The target was the U6 snRNA-associated Sm-like protein LSm6 from Eremothecium gossypii: MSSAMQGPAVTSSSTFLSNIIGKPVNVKLHSGMLYQGTLESIDGFMNVALVDASEYYESEQNPVIHRYESDVFLRGTQVMYISEL

The starting design was a 94-residue minibinder: SPSPSGVPIVYEGNPKTGDYLIVIGVRLEDGKYLYPVIRNPEEVKELYDVFKERLTPEQKQVLLELMRELKKDAEVNEEDLQKIVDFLEKKVVN

Predicted starting complex, target first:
């Protein structure tokens, strides 16, 4: 069963994105870089914080470039897409 | 799940300045959800190029139609934006 239409003429994305907080995700940037990690936070402008993030060029099929021990912050203007793992 | 997150579309920003973004939920053929962030027609093309082998013909058509709509006049009012959202909800959510 699909979800029905919600709310007024324009709806904020931050509400439905909250359902993926705490989940493993890929975050692809327009630069071609891919960050795979656990989604710690996200706002309505797609500014993203990841924990346990690994950095790849283009695809997780490529060798990891770097594994981060601290949070990774990605600017929303650079985010192409977020995908659930 | 009785309320899958396929849509809604979220408009953030000011339509009169053309400084906006659209985020949609797309269920791919492998069942995973993709959340593209779209600010212009070029970003739709980038999404298409990345995912074309994992998109259904219907989803490809939706992206082409979205690209056409985004090339229209930048003065998108709230009513026109809602029409785009309604169109995508019908085409993207299974």

The site combined a target strand, M80 to E84, with a hydrophobic patch around F16, L17, I20 and M46. Binder Y33, Y35 and V37, on its third strand, made backbone hydrogen bonds to target E84, I82 and M80, respectively. Binder P8, V10, V23 and Y35 covered the patch, while its first helix met target H30, M80 and Y81.

Nothing was measured: all structures and effects on binding were computed. Each candidate was made by mutating the best design so far, and only improvements were carried forward.

## Candidate 1

This candidate combined V to Q at position 7, I to N at 9, Y to M at 35 and E to L at 46. It was predicted to bind far more weakly than the starting design. Binder Y35 had covered target F16, L17, I20 and I82, and binder E46 had hydrogen-bonded to target H30, whereas positions 7 and 9 only grazed the target. Losing the ring or that bond plausibly hurt, but no reliable complex emerged to inspect.

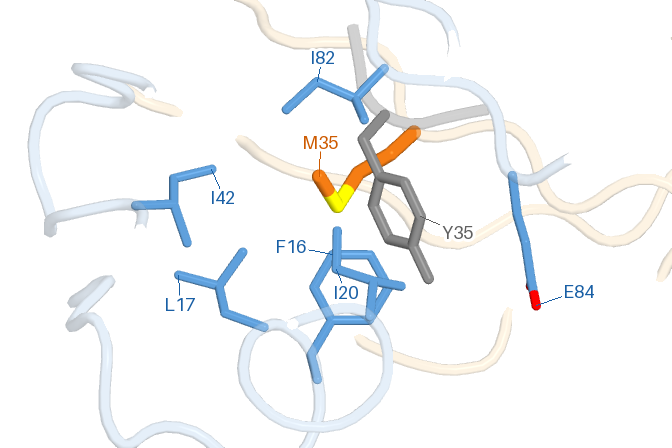
Y to M at position 35 near target F16, L17, I20 and I82, with the old side chain gray, the new one orange and target residues blue. Each close-up shows one of several predicted models, with close polar atoms joined by dashes; the text goes by what most predictions agree on, which may be fewer bonds.

## Candidate 2

P to T at position 4, V to N at 10, K to N at 32 and E to F at 89 seemed to diminish predicted affinity. Binder V10 had rested against target S13 and F16, and binder K32 against target L85. Polar asparagine may have been a poor partner for the F16 ring, although this binder could not be placed with confidence.

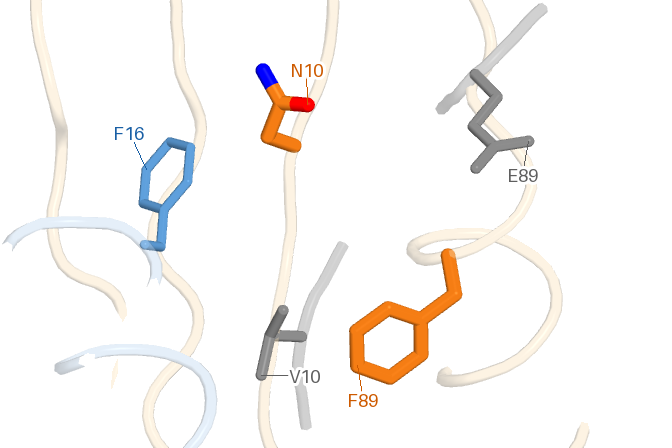
V to N at position 10 and E to F at 89, with target F16 and the old binder laid onto the new pose.

## Candidate 3

With P to F at position 2 and E to Q at 43 introduced, binding was predicted to improve, and both were kept. Binder Q43 held the same hydrogen bond to target H30 without the negative charge, while binder F2 only brushed target S2. The binder shifted, its R39 trading a hydrogen bond to the backbone of target V79 for one to F45. These contacts did not single out either mutation.

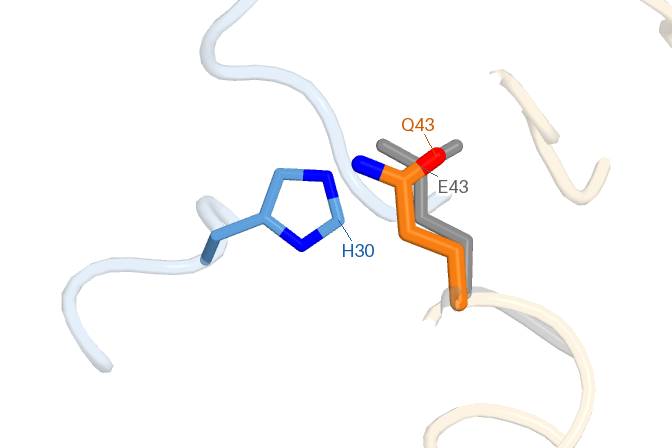
E to Q at position 43, beside target H30.

## Candidate 4

What I to V at position 9, F to L at 51, K to R at 60 and E to K at 78 did to predicted binding was strengthen it greatly, making this the best design so far. Of the new residues, only L51 touched the target steadily, meeting Y81 as the phenylalanine had. The binder resettled, its Y35 regaining target I82 and its R54 hydrogen-bonding to target S83. The smaller leucine perhaps let the first helix seat better, but it was never tested alone.

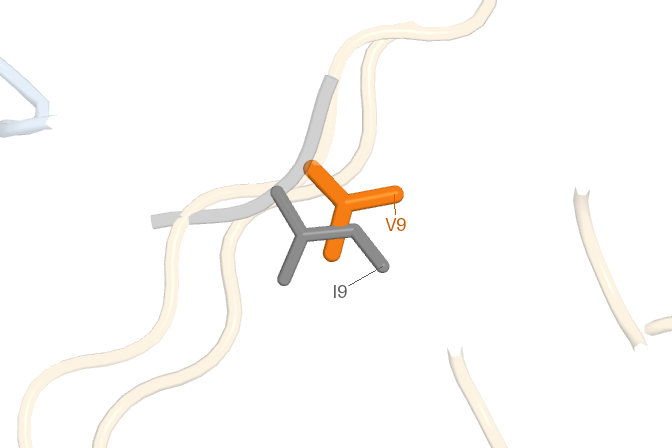
I to V at position 9, with no target residue close enough to draw.

## Candidate 5

Next came S to T at position 1 and V to W at 37. This binder was expected to bind more weakly than the best design so far. Position 1 stayed clear of the target. Binder W37 kept its backbone bond to target M80 and reached I42, V48 and I82, but the pose moved, separating binder L21 from target F45 and binder V23 from target M46. The bulky indole probably displaced its neighbours.

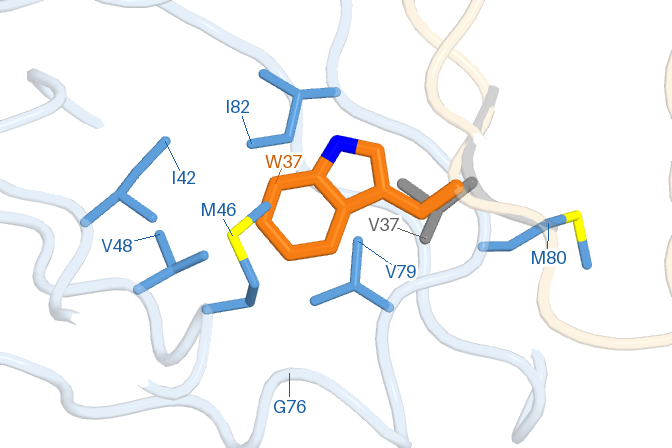
V to W at position 37, among target I42, M46, V48, V79 and I82.

## Candidate 6

V to I at position 9, V to P at 10, Y to F at 35 and L to F at 51 appeared to cut computed affinity sharply. Binder V10 had touched target S12, S13 and F16, whereas proline made no lasting contact. Lacking a backbone NH, it may also have distorted the binder's first strand. Binder F35 lost side-chain contact with target I82, and positions 9 and 51 undid part of candidate 4, so several causes were possible.

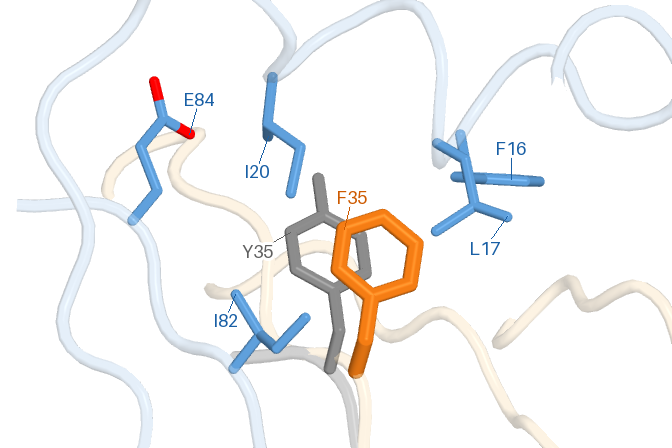
Y to F at position 35, near target F16, L17, I20 and I82.

## Candidate 7

When P to Y at position 36 and V to L at 37 were introduced, modelled binding weakened. Binder Y36 leaned on target Y81, and binder L37 preserved the backbone pairing. Yet binder L21 and V23 again came away from target F45 and M46. The echo of candidate 5 suggested that position 37 had little room for anything larger than valine.

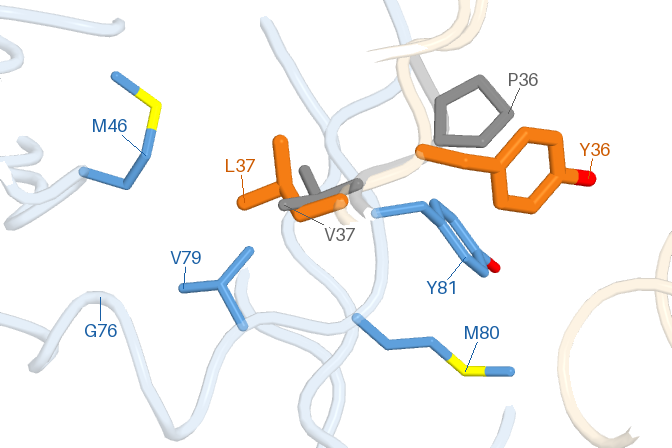
V to L at position 37 and P to Y at 36, near target M46, V79, M80 and Y81.

## Candidate 8

The effect of E to Y at position 12, V to I at 23, Y to R at 33 and Y to F at 35 was to leave predicted binding about as it was. Binder Y12 hydrogen-bonded to target S13, and binder I23 reached target L17, which position 35 no longer touched. Binder R33 formed a salt bridge with target E84 but sat near the like charge of target K23. Gains and losses may have cancelled.

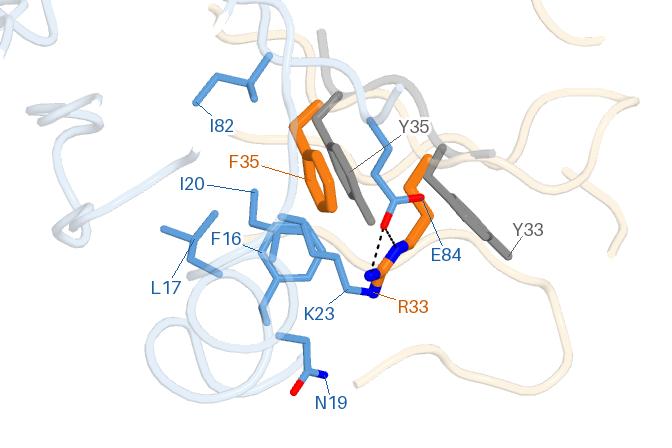
Y to F at position 35 and Y to R at 33, near target F16, I20, K23 and E84.

## Candidate 9

This candidate carried P to G at position 8 and E to P at 29. It was predicted to bind far more strongly, and became the best design so far. Direct contacts did not explain this: binder G8 only skimmed target F16, and binder P29 lay in a loop off the interface. Elsewhere, binder Y33 settled against target N19 and I20, and binder Y35 hydrogen-bonded to the backbone of target F16. Glycine frees a backbone and proline restrains it, so the benefit may have been conformational.

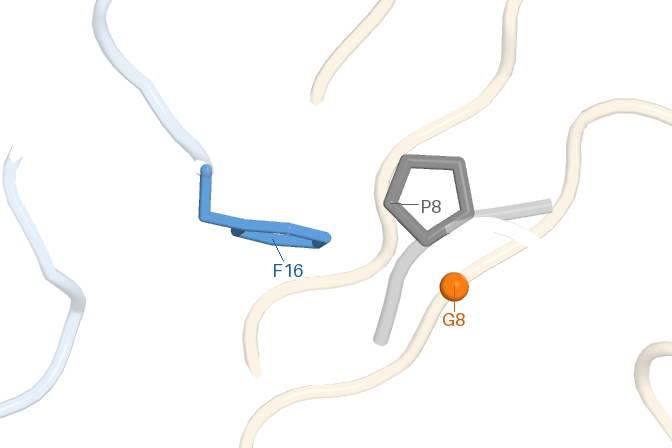
P to G at position 8, beside target F16.

## Candidate 10

P to L at position 36 and V to I at 85 seemed to leave predicted affinity intact. Binder L36 made fuller contact with target Y81, while binder Y33 lost target I20. Position 85, in the binder's third helix, remained outside the interface. As in candidate 7, more contact with Y81 brought no net gain.

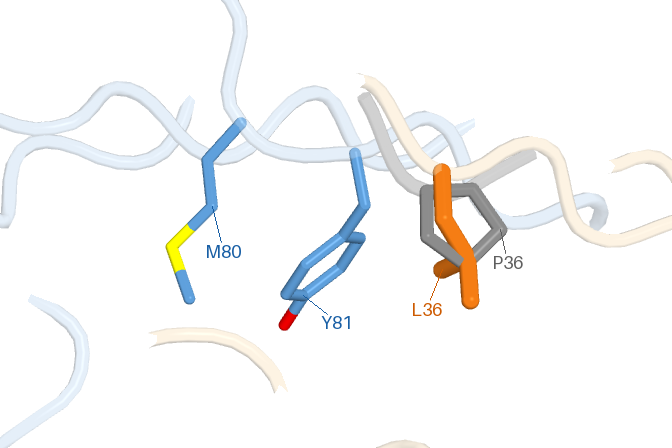
P to L at position 36, beside target M80 and Y81.

## Candidate 11

With V to Y at position 10 and G to F at 25 in place, binding was expected to stay about the same. Binder Y10 left target F16 for A9, V10 and S13, while binder F25 covered target S13, F16 and L17. Binder V23 and Y35 lost their packing against F16, so the new phenylalanine apparently replaced existing contacts more than it added to them.

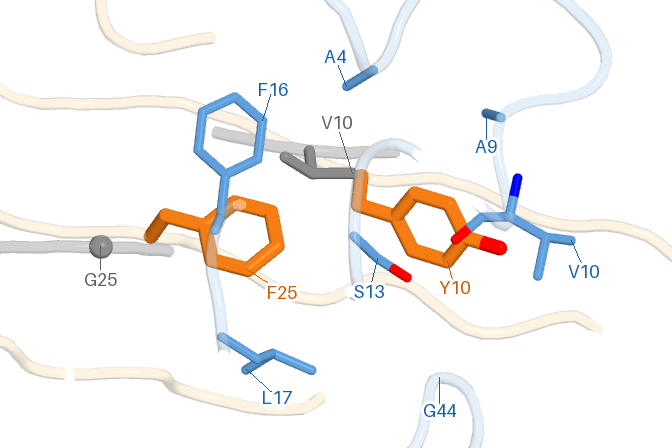
V to Y at position 10 and G to F at 25, near target A9, V10, S13, F16 and L17.

## Candidate 12

What V to G at position 10 and V to W at 23 did was leave computed binding essentially unchanged. Binder G10 gave up target F16, while binder W23 spread across target T11, S12, S13 and F16 and left M46. The large ring may have compensated for the side chain removed from the neighbouring strand.

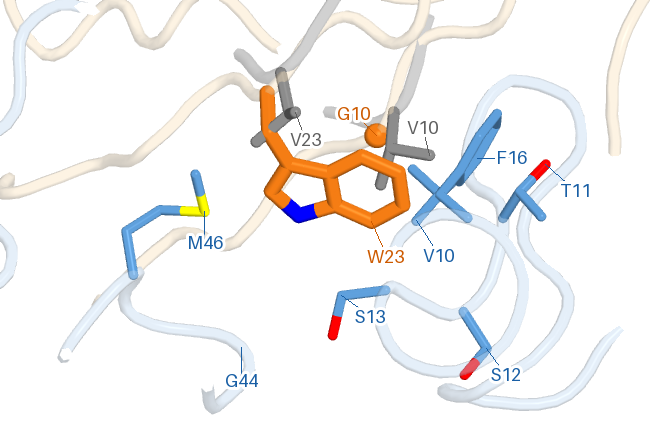
V to W at position 23 and V to G at 10, near target T11, S12, S13 and F16.

## Candidate 13

Here the mutations were V to E at position 10, Y to R at 33, Y to F at 35 and Q to E at 43. Predicted binding was far weaker than for the best design so far. Binder E10 put a charge against hydrophobic target F16. Binder R33 gave up target N19 and I20 for a salt bridge with E84, again near K23, and binder F35 lacked the hydroxyl that had bonded to the target backbone. Since R33 and F35 had been tolerated in candidate 8, on an earlier design, suspicion fell partly on the glutamates.

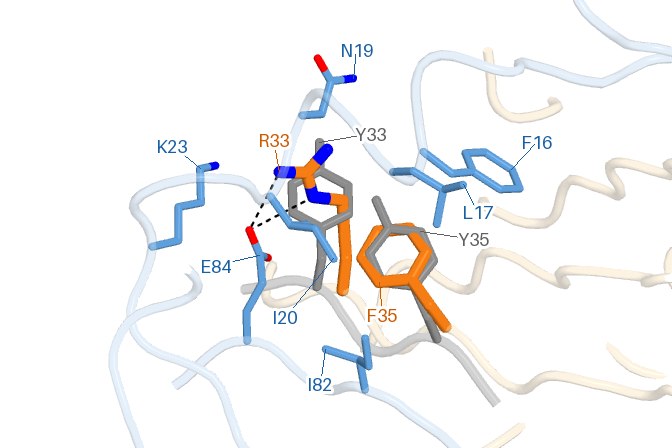
Y to F at position 35 and Y to R at 33, near target F16, N19, I20, K23 and E84.

## Candidate 14

F to L at position 2, V to I at 23, Y to F at 35 and R to K at 60 appeared to preserve modelled affinity. Binder L2 lost target F16, but binder I23 still met target F16 and M46, and binder F35 still covered target F16, L17 and I20. Position 60 stayed out of contact. The ring at 35 thus seemed to matter more than its hydroxyl.

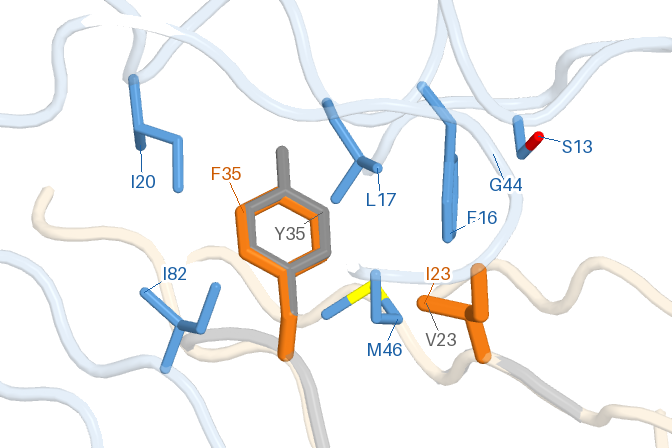
Y to F at position 35 and V to I at 23, near target F16, L17, I20 and M46, with the old binder laid onto the new pose.

## Candidate 15

Once E to N at position 12, Y to K at 33, L to I at 47 and R to L at 54 were introduced, binding was predicted to weaken. Binder K33 kept the backbone pairing but lost target N19 and I20, and binder L54 could not hydrogen-bond to target S83. Binder I47 still met target M80. The losses probably outweighed the new contacts of binder N12 with target G44 and F45.

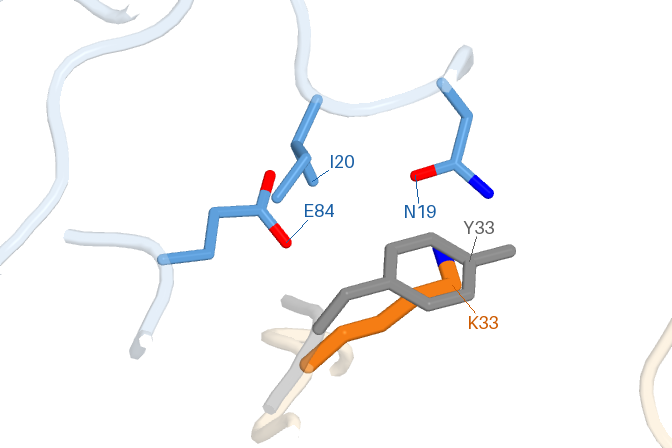
Y to K at position 33, near target N19, I20 and E84.

## Candidate 16

The effect of E to H at position 12 and L to I at 34 was to leave expected binding much as before. Binder I34 lay against target Y81 and S83 just as leucine had, consistent with a conservative swap. Binder H12 picked up target M5, P8 and F45, perhaps offset by the lost hydrogen bond from binder R54 to target S83.

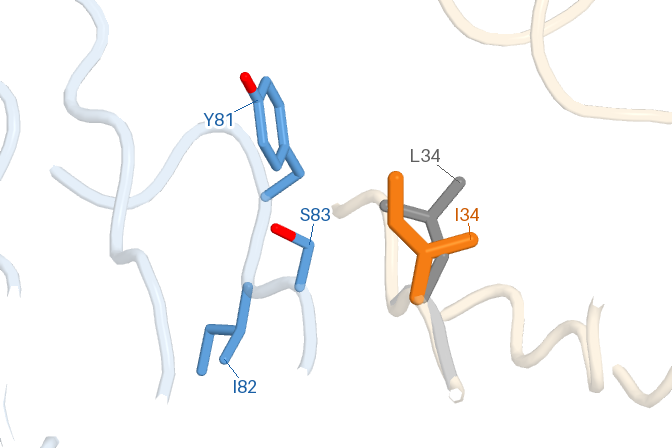
L to I at position 34, beside target Y81, I82 and S83.

## Candidate 17

This candidate paired V to A at position 23 with K to M at 32. It was predicted to bind far more weakly than the best design so far. Binder V23 had bridged target F16 and M46, while binder K32 had lain along target E84 and L85, hydrogen-bonding to the latter's backbone. Alanine may have been too short, and methionine's side chain cannot donate that bond, but no trustworthy pose was available to check either idea.

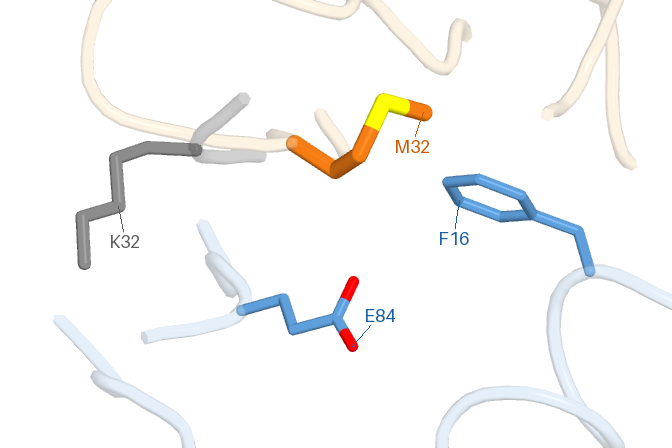
K to M at position 32, with target F16 and E84 and the old binder laid onto the new pose.

## The best design and its interface

Candidate 9 was the best overall, predicted to bind far more strongly than the start: SFSPSGVGVVYEGNPKTGDYLIVIGVRLPDGKYLYPVIRNPEQVKELYDVLKERLTPEQRQVLLELMRELKKDAEVNKEDLQKIVDFLEKKVVN

It carried P to F at position 2, P to G at 8, I to V at 9, E to P at 29, E to Q at 43, F to L at 51, K to R at 60 and E to K at 78.

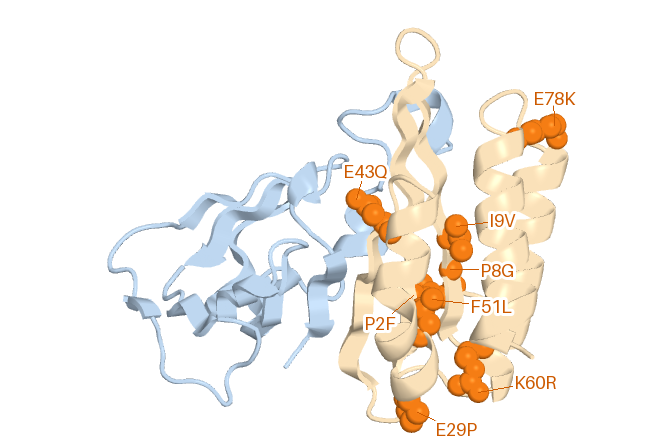
The final complex, with the target pale blue, the binder pale orange and side chains that differ from the start as orange spheres.

The predictions favored a binder strand paired through positions 33, 35 and 37 with target E84, I82 and M80. Mutations always came in groups, so individual preferences remained inferences: tyrosine at 33 against target N19 and I20, an aromatic ring at 35 over target F16, L17 and I20, and compact valine at 37 beside target M46. Around them, the favored binder had a hydrophobic residue at least as large as valine at 23, leucine at 51 against target Y81, and hydrogen bonds from its K32, R39, Q43, E46 and R54.

The predictions disfavored candidates with extra bulk at 37, alanine at 23, methionine at 35, lysine at 33, or asparagine, glutamate or proline at 10. Added contacts with the target's N-terminal stretch generally brought no predicted gain, whereas the large gains came with subtler changes that preserved the strand pairing and kept the hydrophobic patch covered.